Editing an antibody Fv against ClpS

The target is the ATP-dependent Clp protease adapter protein ClpS from Cyanophyceae.

Target sequence: MSTSISTIEKPSVSTVRKIAPRYRVLLHNDDFNSMEYVVEALIETVPSLTAPQAIDIMMQTHNTGIGLVIVCEMEHAEFYCEGLKGKGLTSTIEPEE

Starting Fv, with each chain numbered sequentially: VH: EVQLQESGPSLVKPSQTLSLTCSVTGDLSLFFGWSWIRKFPGNKLEYMGYIDFAGETYYHPSLKSRISITRDTSKNQHYLQLSSVTTEDTATYYCANTSKGYWGEGTLVTVSA VL: DIVLTQSPATLSVTPGDSVSLSCRASQSVRNHLHWYQQKSHESPRLLIKYASRRESGIPSRFSGSGSGTDFTLSINSVETEDFGMYFCQQAIGYTSTFGGGTKLEIK

The predicted pose of the binder on its target:
């Protein structure tokens, strides 16, 4: 009869520092949305953006084809991307690295 | 609140250039351009053109050879010039931002000899 | 050019009636369709933007619906102040167009 000596596996405290993965929310140029519509959609969808920031993003998208909206953790990036798509814009997310 | 006001002559002779000024007051931080629109006798609206905050202009194709929209950002003013007018250009002229629903009072311009 | 066809051209109604005004686009404008009211001697008044978003201060009896090519402005229980012209505007890009208008008048 073995006496159960508790071989309690102590939970080892993992000190692995995990930085939450960050994602880029990207806006892609299209032929249907005016500058005013794009700026309005950015401000409504991403409330932390100021008007000057939204204008800069719109201009980058217009001039180069792709604008960087924000870098944030995955849940917010997905929320913003879906919000922009829901307003008829073309948006994607990608890992920052 | 933003306010728009058109000004200019109410009578223009055929073959001359119609010139109007739009003066804008108020907080313009979320306004990215201005349109000129006219209403003909018979209640038909024509979108004439647009100037954005960077100074780029976009004109209705039927007017492209005759229209010029310019601005003076230090005065918060925008200008319409329409050359070679005929009696068919008789209309009430508005400046506006149509996506935000801001319109001037409009100014009637009659083209008559 | 995108042509907007509004129908009917004139709609005669009694206050209290509910009405629908039609705007049909010659090609898709997605949701980039605005509705304006214009009364005599007044500037146009934005009622509905982007097909269905009622502008601030517009009574709830006004509503917009549709997408693509077929759009409707509905007025539930018309009031005497609602009589006048109604225009749709497509706002894709920067060279916009207006419909020919619907006149809403008292029967």
């Amino acid at each position: 009869m073995s006496t159960s000596i508790s071989t309690i596996e102590k939970p080892s405290v993992s000190t692995v520092r995990k930085i939450a993965p960050r994602y880029r929310v990207l806006l892609h140029n299209d032929d249907f949305n005016s500058m005013e519509y794009v700026v309005e959609a950015l401000i409504e969808t991403v409330p932390s953006l100021t008007a000057p920031q939204a204008i800069d993003i719109m201009m980058q998208t217009h001039n180069t084809g792709i604008g960087l909206v924000i870098v944030c953790e995955m849940e917010h990036a997905e929320f913003y991307c879906e919000g922009l798509k829901g307003k008829g814009l073309t948006s994607t997310i990608e890992p920052e690295e | 609140e933003v306010q728009l006001q058109e000004s200019g002559p109410s009578l223009v002779k055929p073959s001359q250039t119609l010139s109007l000024t739009c003066s804008v007051t108020g907080d313009l931080s979320l306004f990215f351009g201005w349109s000129w629109i006219r209403k003909f006798p018979g209640n038909k609206l024509e979108y004439m053109g647009y100037i954005d905050f960077a100074g780029e202009t976009y004109y209705h194709p039927s007017l492209k050879s005759r229209i010029s929209i310019t601005r003076d950002t230090s005065k918060n003013q925008h200008y319409l010039q329409l050359s070679s007018v005929t009696t068919e250009d008789t209309a009430t002229y508005y400046c506006a931002n149509t996506s935000k629903g801001y319109w001037g009072e409009g100014t009637l311009v009659t083209v008559s000899a | 050019d995108i042509v907007l066809t509004q129908s009917p051209a004139t709609l005669s109604v009694t206050p209290g009636d509910s009405v629908s005004l039609s705007c049909r686009a010659s090609q898709s404008v997605r949701n980039h369709l605005h509705w304006y009211q214009q009364k005599s001697h007044e500037s146009p008044r934005l009622l509905i933007k982007y097909a269905s978003r009622r502008e601030s201060g517009i009574p709830s009896r006004f509503s917009g619906s549709g997408s693509g090519t077929d759009f409707t402005l509905s007025i539930n229980s018309v009031e005497t102040e609602d009589f006048g012209m109604y225009f749709c505007q497509q706002a894709i890009g920067y060279t916009s167009t207006f419909g020919g208008g619907t006149k809403l008048e008292i029967k």

Every structure and binding outcome here is a computed prediction, not a measurement.

Step 1 is heavy-chain p.Phe32Leu, in CDR-H1, where the phenylalanine rests against target Glu36, Val39 and Ile55. Predicted binding is essentially unchanged, so the starting design remains the incumbent, the best design so far. Leucine contacts target Met35, Glu36 and Met58, suggesting that this largely nonpolar helical surface does not require an aromatic partner.

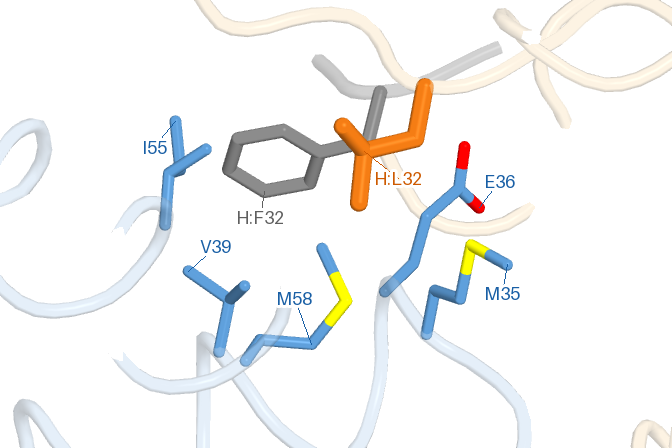
Heavy-chain p.Phe32Leu, with the old side chain gray, the new one orange, and target Met35, Glu36, Val39, Ile55 and Met58 blue. These views use one predicted model apiece and draw its polar contacts as dashes; the text counts only contacts that most of the models share.

Step 2 makes light-chain p.Arg30Asp in CDR-L1. The arginine lies against target Phe32 and hydrogen-bonds to the backbone of target Gly88. Predicted affinity decreases sharply, and the edit is dropped. The variant cannot be placed reliably, but aspartate plausibly lacks both the reach and the hydrogen-bond donors to replace arginine.

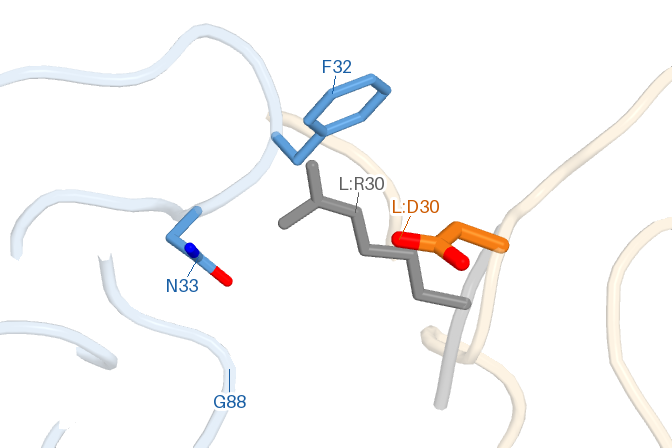
Light-chain p.Arg30Asp beside target Phe32, Asn33 and Gly88.

Step 3, light-chain p.His32Leu, replaces a CDR-L1 histidine that hydrogen-bonds to target Asn33 and leans on target Tyr37. The variant comes out far behind in the prediction, so histidine stays. There is no trustworthy model of the new contacts, though leucine's inability to make that hydrogen bond is a likely cost.

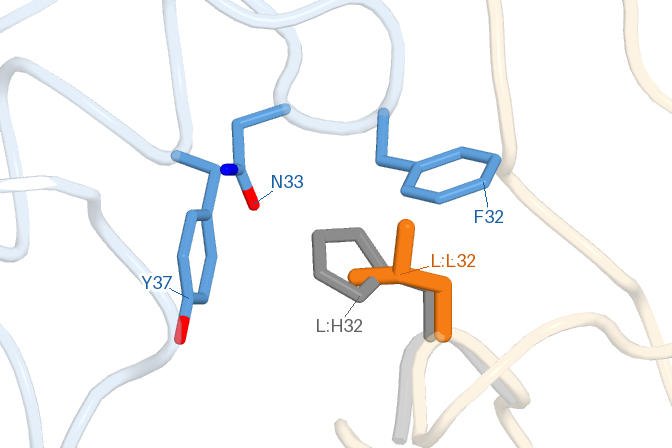
Light-chain p.His32Leu, overlaid on the earlier design's pose, with target Phe32, Asn33 and Tyr37.

Step 4 brings heavy-chain p.Phe32Lys to the ring that meets target Glu36, Val39 and Ile55. This edit is predicted to diminish binding greatly and is discarded. No dependable binding arrangement emerges. Although lysine could in principle pair with the glutamate, burying its charge beside valine and isoleucine probably costs more than such a pairing would return.

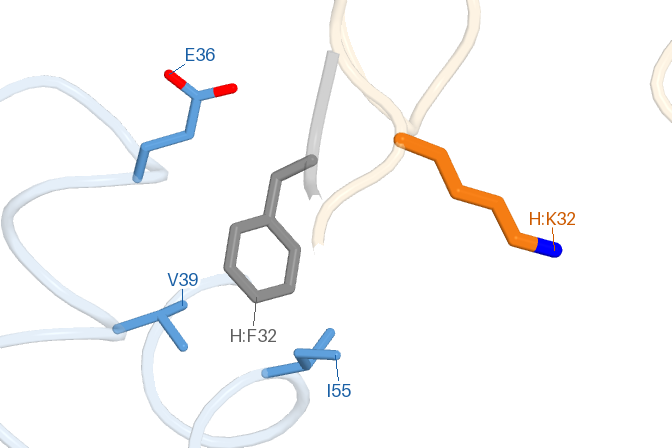
Heavy-chain p.Phe32Lys, overlaid on the earlier design's pose, with target Glu36, Val39 and Ile55.

Step 5 is light-chain p.Gly93Ser, at a CDR-L3 glycine that only grazes target Phe32 and Ser34. Predicted binding is much weaker, and glycine is retained. The variant's placement is too uncertain to reveal a cause. There may be no room for a side chain, or the loop may need a backbone shape that glycine adopts most easily.

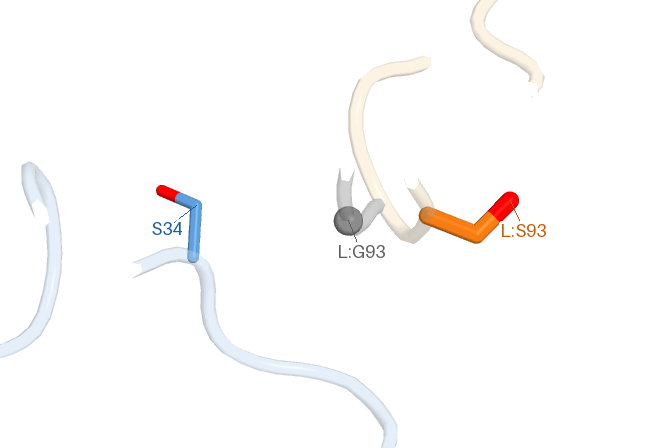
Light-chain p.Gly93Ser, overlaid on the earlier design's pose, with target Ser34.

In step 6, light-chain p.Tyr94Met changes the neighboring CDR-L3 residue, which sits against target Met35. Predicted affinity holds about level, and the incumbent stands. Methionine touches the same target residue, so one nonpolar contact seems to substitute for another.

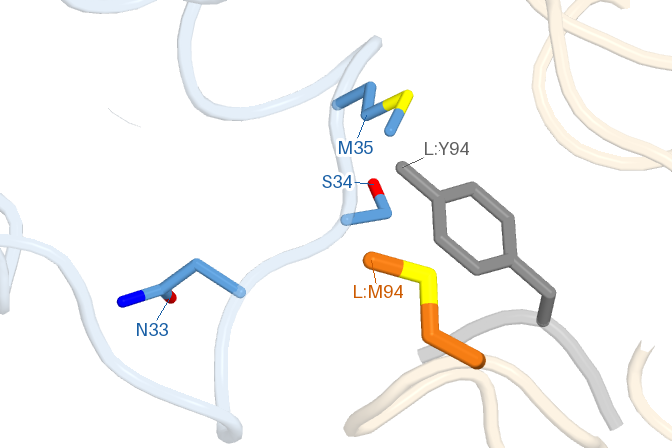
Light-chain p.Tyr94Met near target Asn33, Ser34 and Met35.

Step 7, light-chain p.Ile92Val, removes one carbon from a CDR-L3 side chain in contact with target Phe32. The edit is predicted to boost binding and joins the incumbent. Valine keeps that contact, while heavy-chain Ser99 now meets target Glu36. Perhaps the smaller side chain lets the Fv settle differently while still offering the target's ring a nonpolar surface.

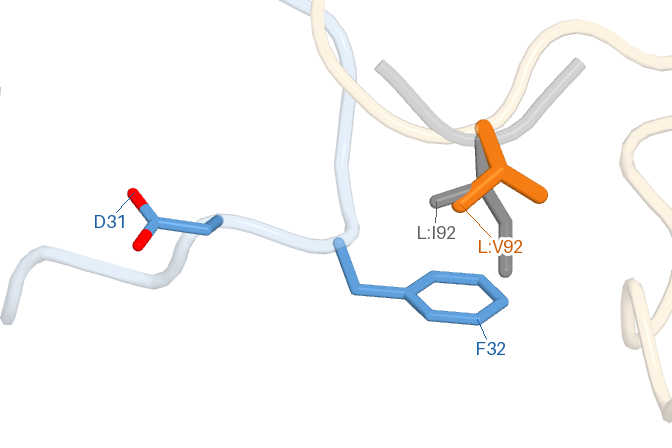
Light-chain p.Ile92Val with target Asp31 and Phe32.

Step 8 makes light-chain p.Tyr94Asn. In the current incumbent, the tyrosine touches target Met35 and His62 and hydrogen-bonds to the latter. Predicted affinity increases, and asparagine is carried forward. It hydrogen-bonds to the backbone of target Met35, and heavy-chain Ser99 gains a hydrogen bond to target Glu36. Backbone groups at the start of a helix often lack partners, so a short polar side chain may supply something that tyrosine and methionine do not.

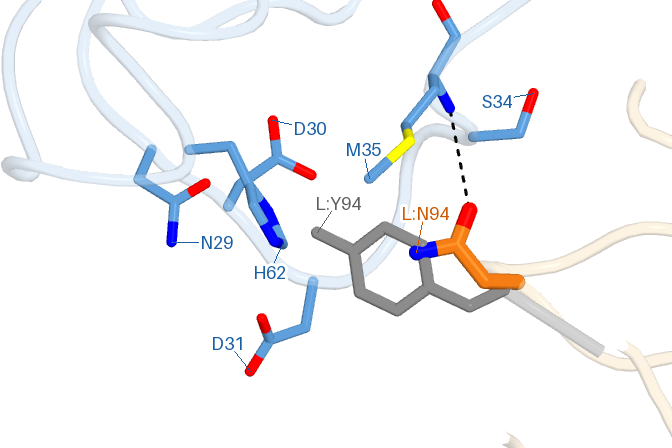
Light-chain p.Tyr94Asn among target residues including Ser34, Met35 and His62.

Step 9 is light-chain p.Val92Asp, at the valine lying against target Phe32. Predicted binding is weaker, so valine stays. Aspartate still reaches the ring, and light-chain Arg30 and Asn94 gain contacts with target Asn33 and Ser34, respectively. However, light-chain His32 loses its contact with target Phe32 and its hydrogen bond to target Asn33, and heavy-chain Asp52 parts from target Met35. A charge beside the ring appears to unsettle the surrounding interface.

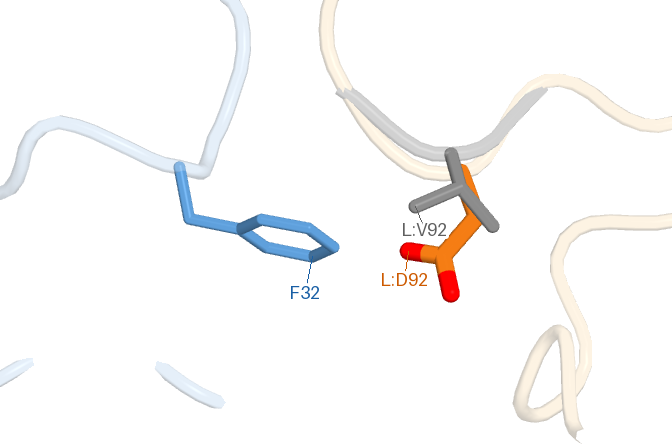
Light-chain p.Val92Asp and target Phe32, with the earlier binder overlaid on the new pose.

Step 10, heavy-chain p.Glu56Asp, shortens a CDR-H2 residue that has no consistent contact with the target. The prediction is close to a tie, and the incumbent is kept. Aspartate merely brushes target His62, which fits a peripheral position where either acidic side chain will do.

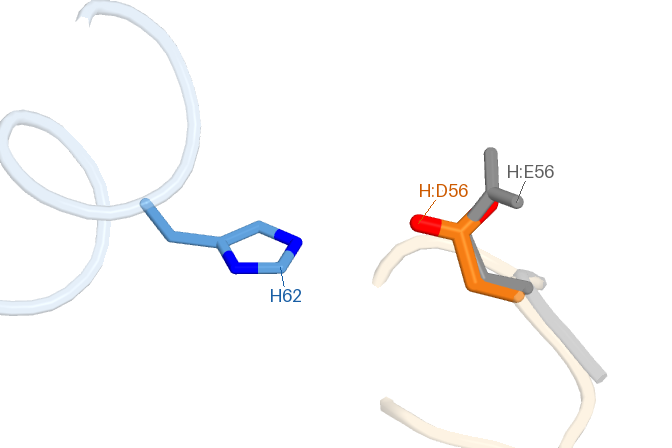
Heavy-chain p.Glu56Asp near target His62.

Step 11 makes heavy-chain p.Phe53Leu in CDR-H2, where the ring presses against target Met58 and Met59. The variant comes out ahead in the prediction and becomes the incumbent. Leucine only skims target Met59, and heavy-chain Ser99 loses its hydrogen bond to target Glu36. These contacts do not explain the gain.

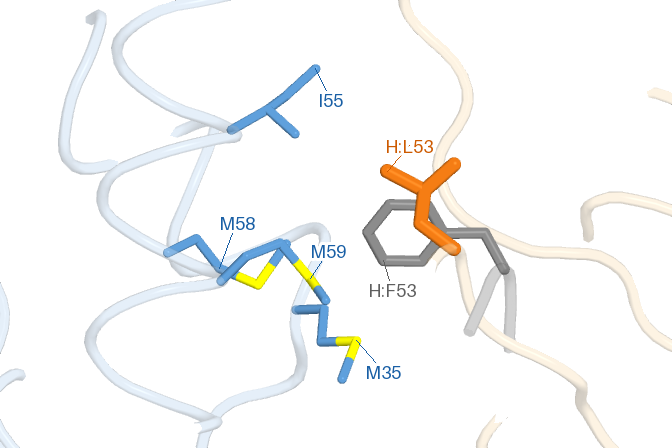
Heavy-chain p.Phe53Leu with target Met35, Ile55, Met58 and Met59.

In step 12, heavy-chain p.Ala54Ile enlarges a CDR-H2 residue in faint contact with target Met59. Predicted affinity hardly moves, and alanine remains. Isoleucine does fit more closely against that methionine, but the added contact apparently brings no net benefit.

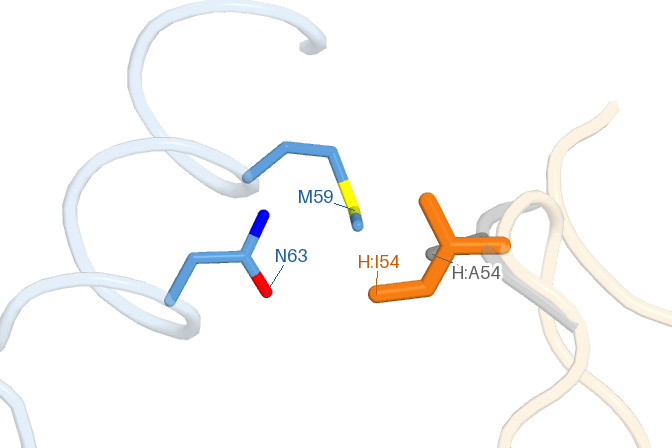
Heavy-chain p.Ala54Ile beside target Met59 and Asn63.

Step 13 combines light-chain p.Tyr50Trp and light-chain p.Val92Glu. The tyrosine, in CDR-L2, contacts target Tyr37 and Glu40, and the valine contacts target Phe32. Together the edits are predicted to diminish binding severely, and neither is kept. Tryptophan retains the tyrosine's partners, but glutamate scarcely reaches target Phe32. Light-chain Arg30 also leaves that ring, gaining a hydrogen bond to target Asn33. Heavy-chain Tyr58 loses a hydrogen bond to target His62, and heavy-chain Lys100 loses a salt bridge to target Glu36. The new acidic residue is a reasonable suspect given step 9, but the two edits cannot be separated here.

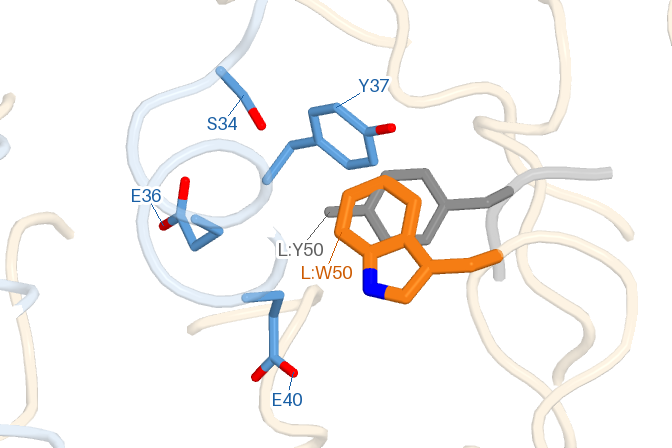
Light-chain p.Tyr50Trp with target Ser34, Glu36, Tyr37 and Glu40.

Step 14 pairs heavy-chain p.Phe32Leu with light-chain p.Arg53Thr. The phenylalanine now touches target Met35, Glu36, Val39, Ile55 and Met58, while the CDR-L2 arginine forms salt bridges with target Glu40 and Glu44. Predicted binding is stronger, and both edits enter the incumbent. Leucine keeps the ring's partners, whereas threonine makes no lasting target contact. Those salt bridges therefore seem dispensable, although the contacts offer no clear reason for the improvement. The leucine edit alone is neutral in step 1, but the surrounding design has since changed, so neither edit can take the credit.

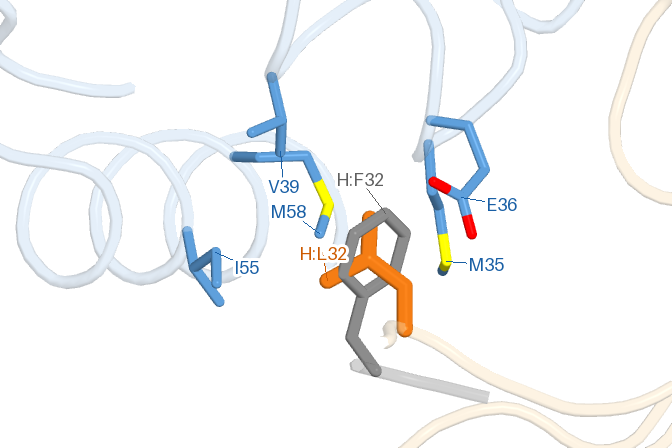
Heavy-chain p.Phe32Leu with target Met35, Glu36, Val39, Ile55 and Met58.

Step 15 is heavy-chain p.Ser29Val, at a CDR-H1 serine that lightly touches target Ile55. Predicted binding stays about the same, and serine is retained. Valine makes only glancing contact with target Pro52 and Ile55, probably too little for its nonpolar surface to matter.

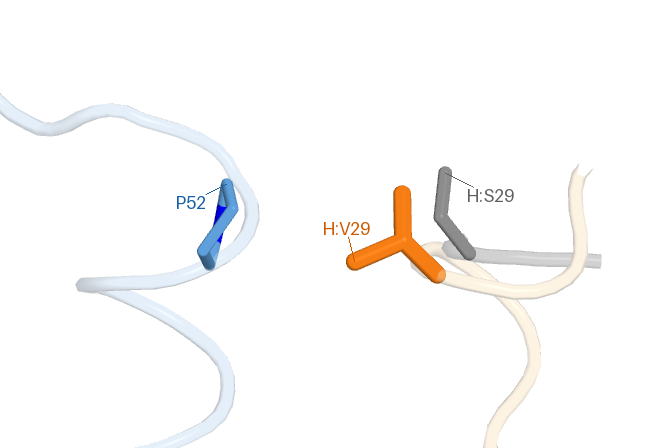
Heavy-chain p.Ser29Val near target Pro52.

The best design overall carries heavy-chain p.Phe32Leu and p.Phe53Leu together with light-chain p.Arg53Thr, p.Ile92Val and p.Tyr94Asn. It comes out far ahead of the starting design in the prediction, and its interface is modelled with confidence.

Final Fv: VH: EVQLQESGPSLVKPSQTLSLTCSVTGDLSLFLGWSWIRKFPGNKLEYMGYIDLAGETYYHPSLKSRISITRDTSKNQHYLQLSSVTTEDTATYYCANTSKGYWGEGTLVTVSA VL: DIVLTQSPATLSVTPGDSVSLSCRASQSVRNHLHWYQQKSHESPRLLIKYASTRESGIPSRFSGSGSGTDFTLSINSVETEDFGMYFCQQAVGNTSTFGGGTKLEIK

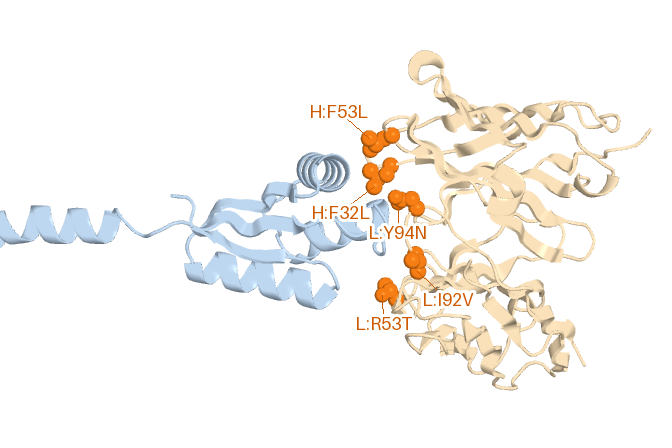
The whole final complex, with the target pale blue, the binder pale orange and the side chains that differ from the start as orange spheres.

The predictions favor a binder that covers two adjoining surfaces of ClpS. On the helical patch formed by target Met35, Val39, Ile55, Met58 and Met59, they favor nonpolar side chains at heavy-chain positions 32 and 53. Leucine or phenylalanine serves at the first, and leucine is preferred at the second. Heavy-chain Asp52 also touches target Met35. Beside this patch, target Glu36 is met by CDR-H3, through a hydrogen bond from heavy-chain Asn97, packing from Ser99 and a salt bridge from Lys100, although none of these supporting positions is tested by an edit.

Around the target's Phe32 and Asn33 loop, the predictions favor a long arginine at light-chain position 30, a hydrogen-bonding histidine at 32, a small nonpolar valine at 92 and glycine at 93, whose backbone hydrogen-bonds to that of target Phe32 in the final model. Light-chain Asn94 provides a short polar partner for the backbone of target Met35, and light-chain Tyr50 lies against target Tyr37.

The choices to avoid, by these predictions, are lysine at heavy-chain position 32, acidic residues at light-chain positions 30 and 92, leucine in place of light-chain His32, and even a side chain as small as serine's at light-chain position 93. The edits tried along the rim, at heavy-chain positions 29, 54 and 56, make little predicted difference.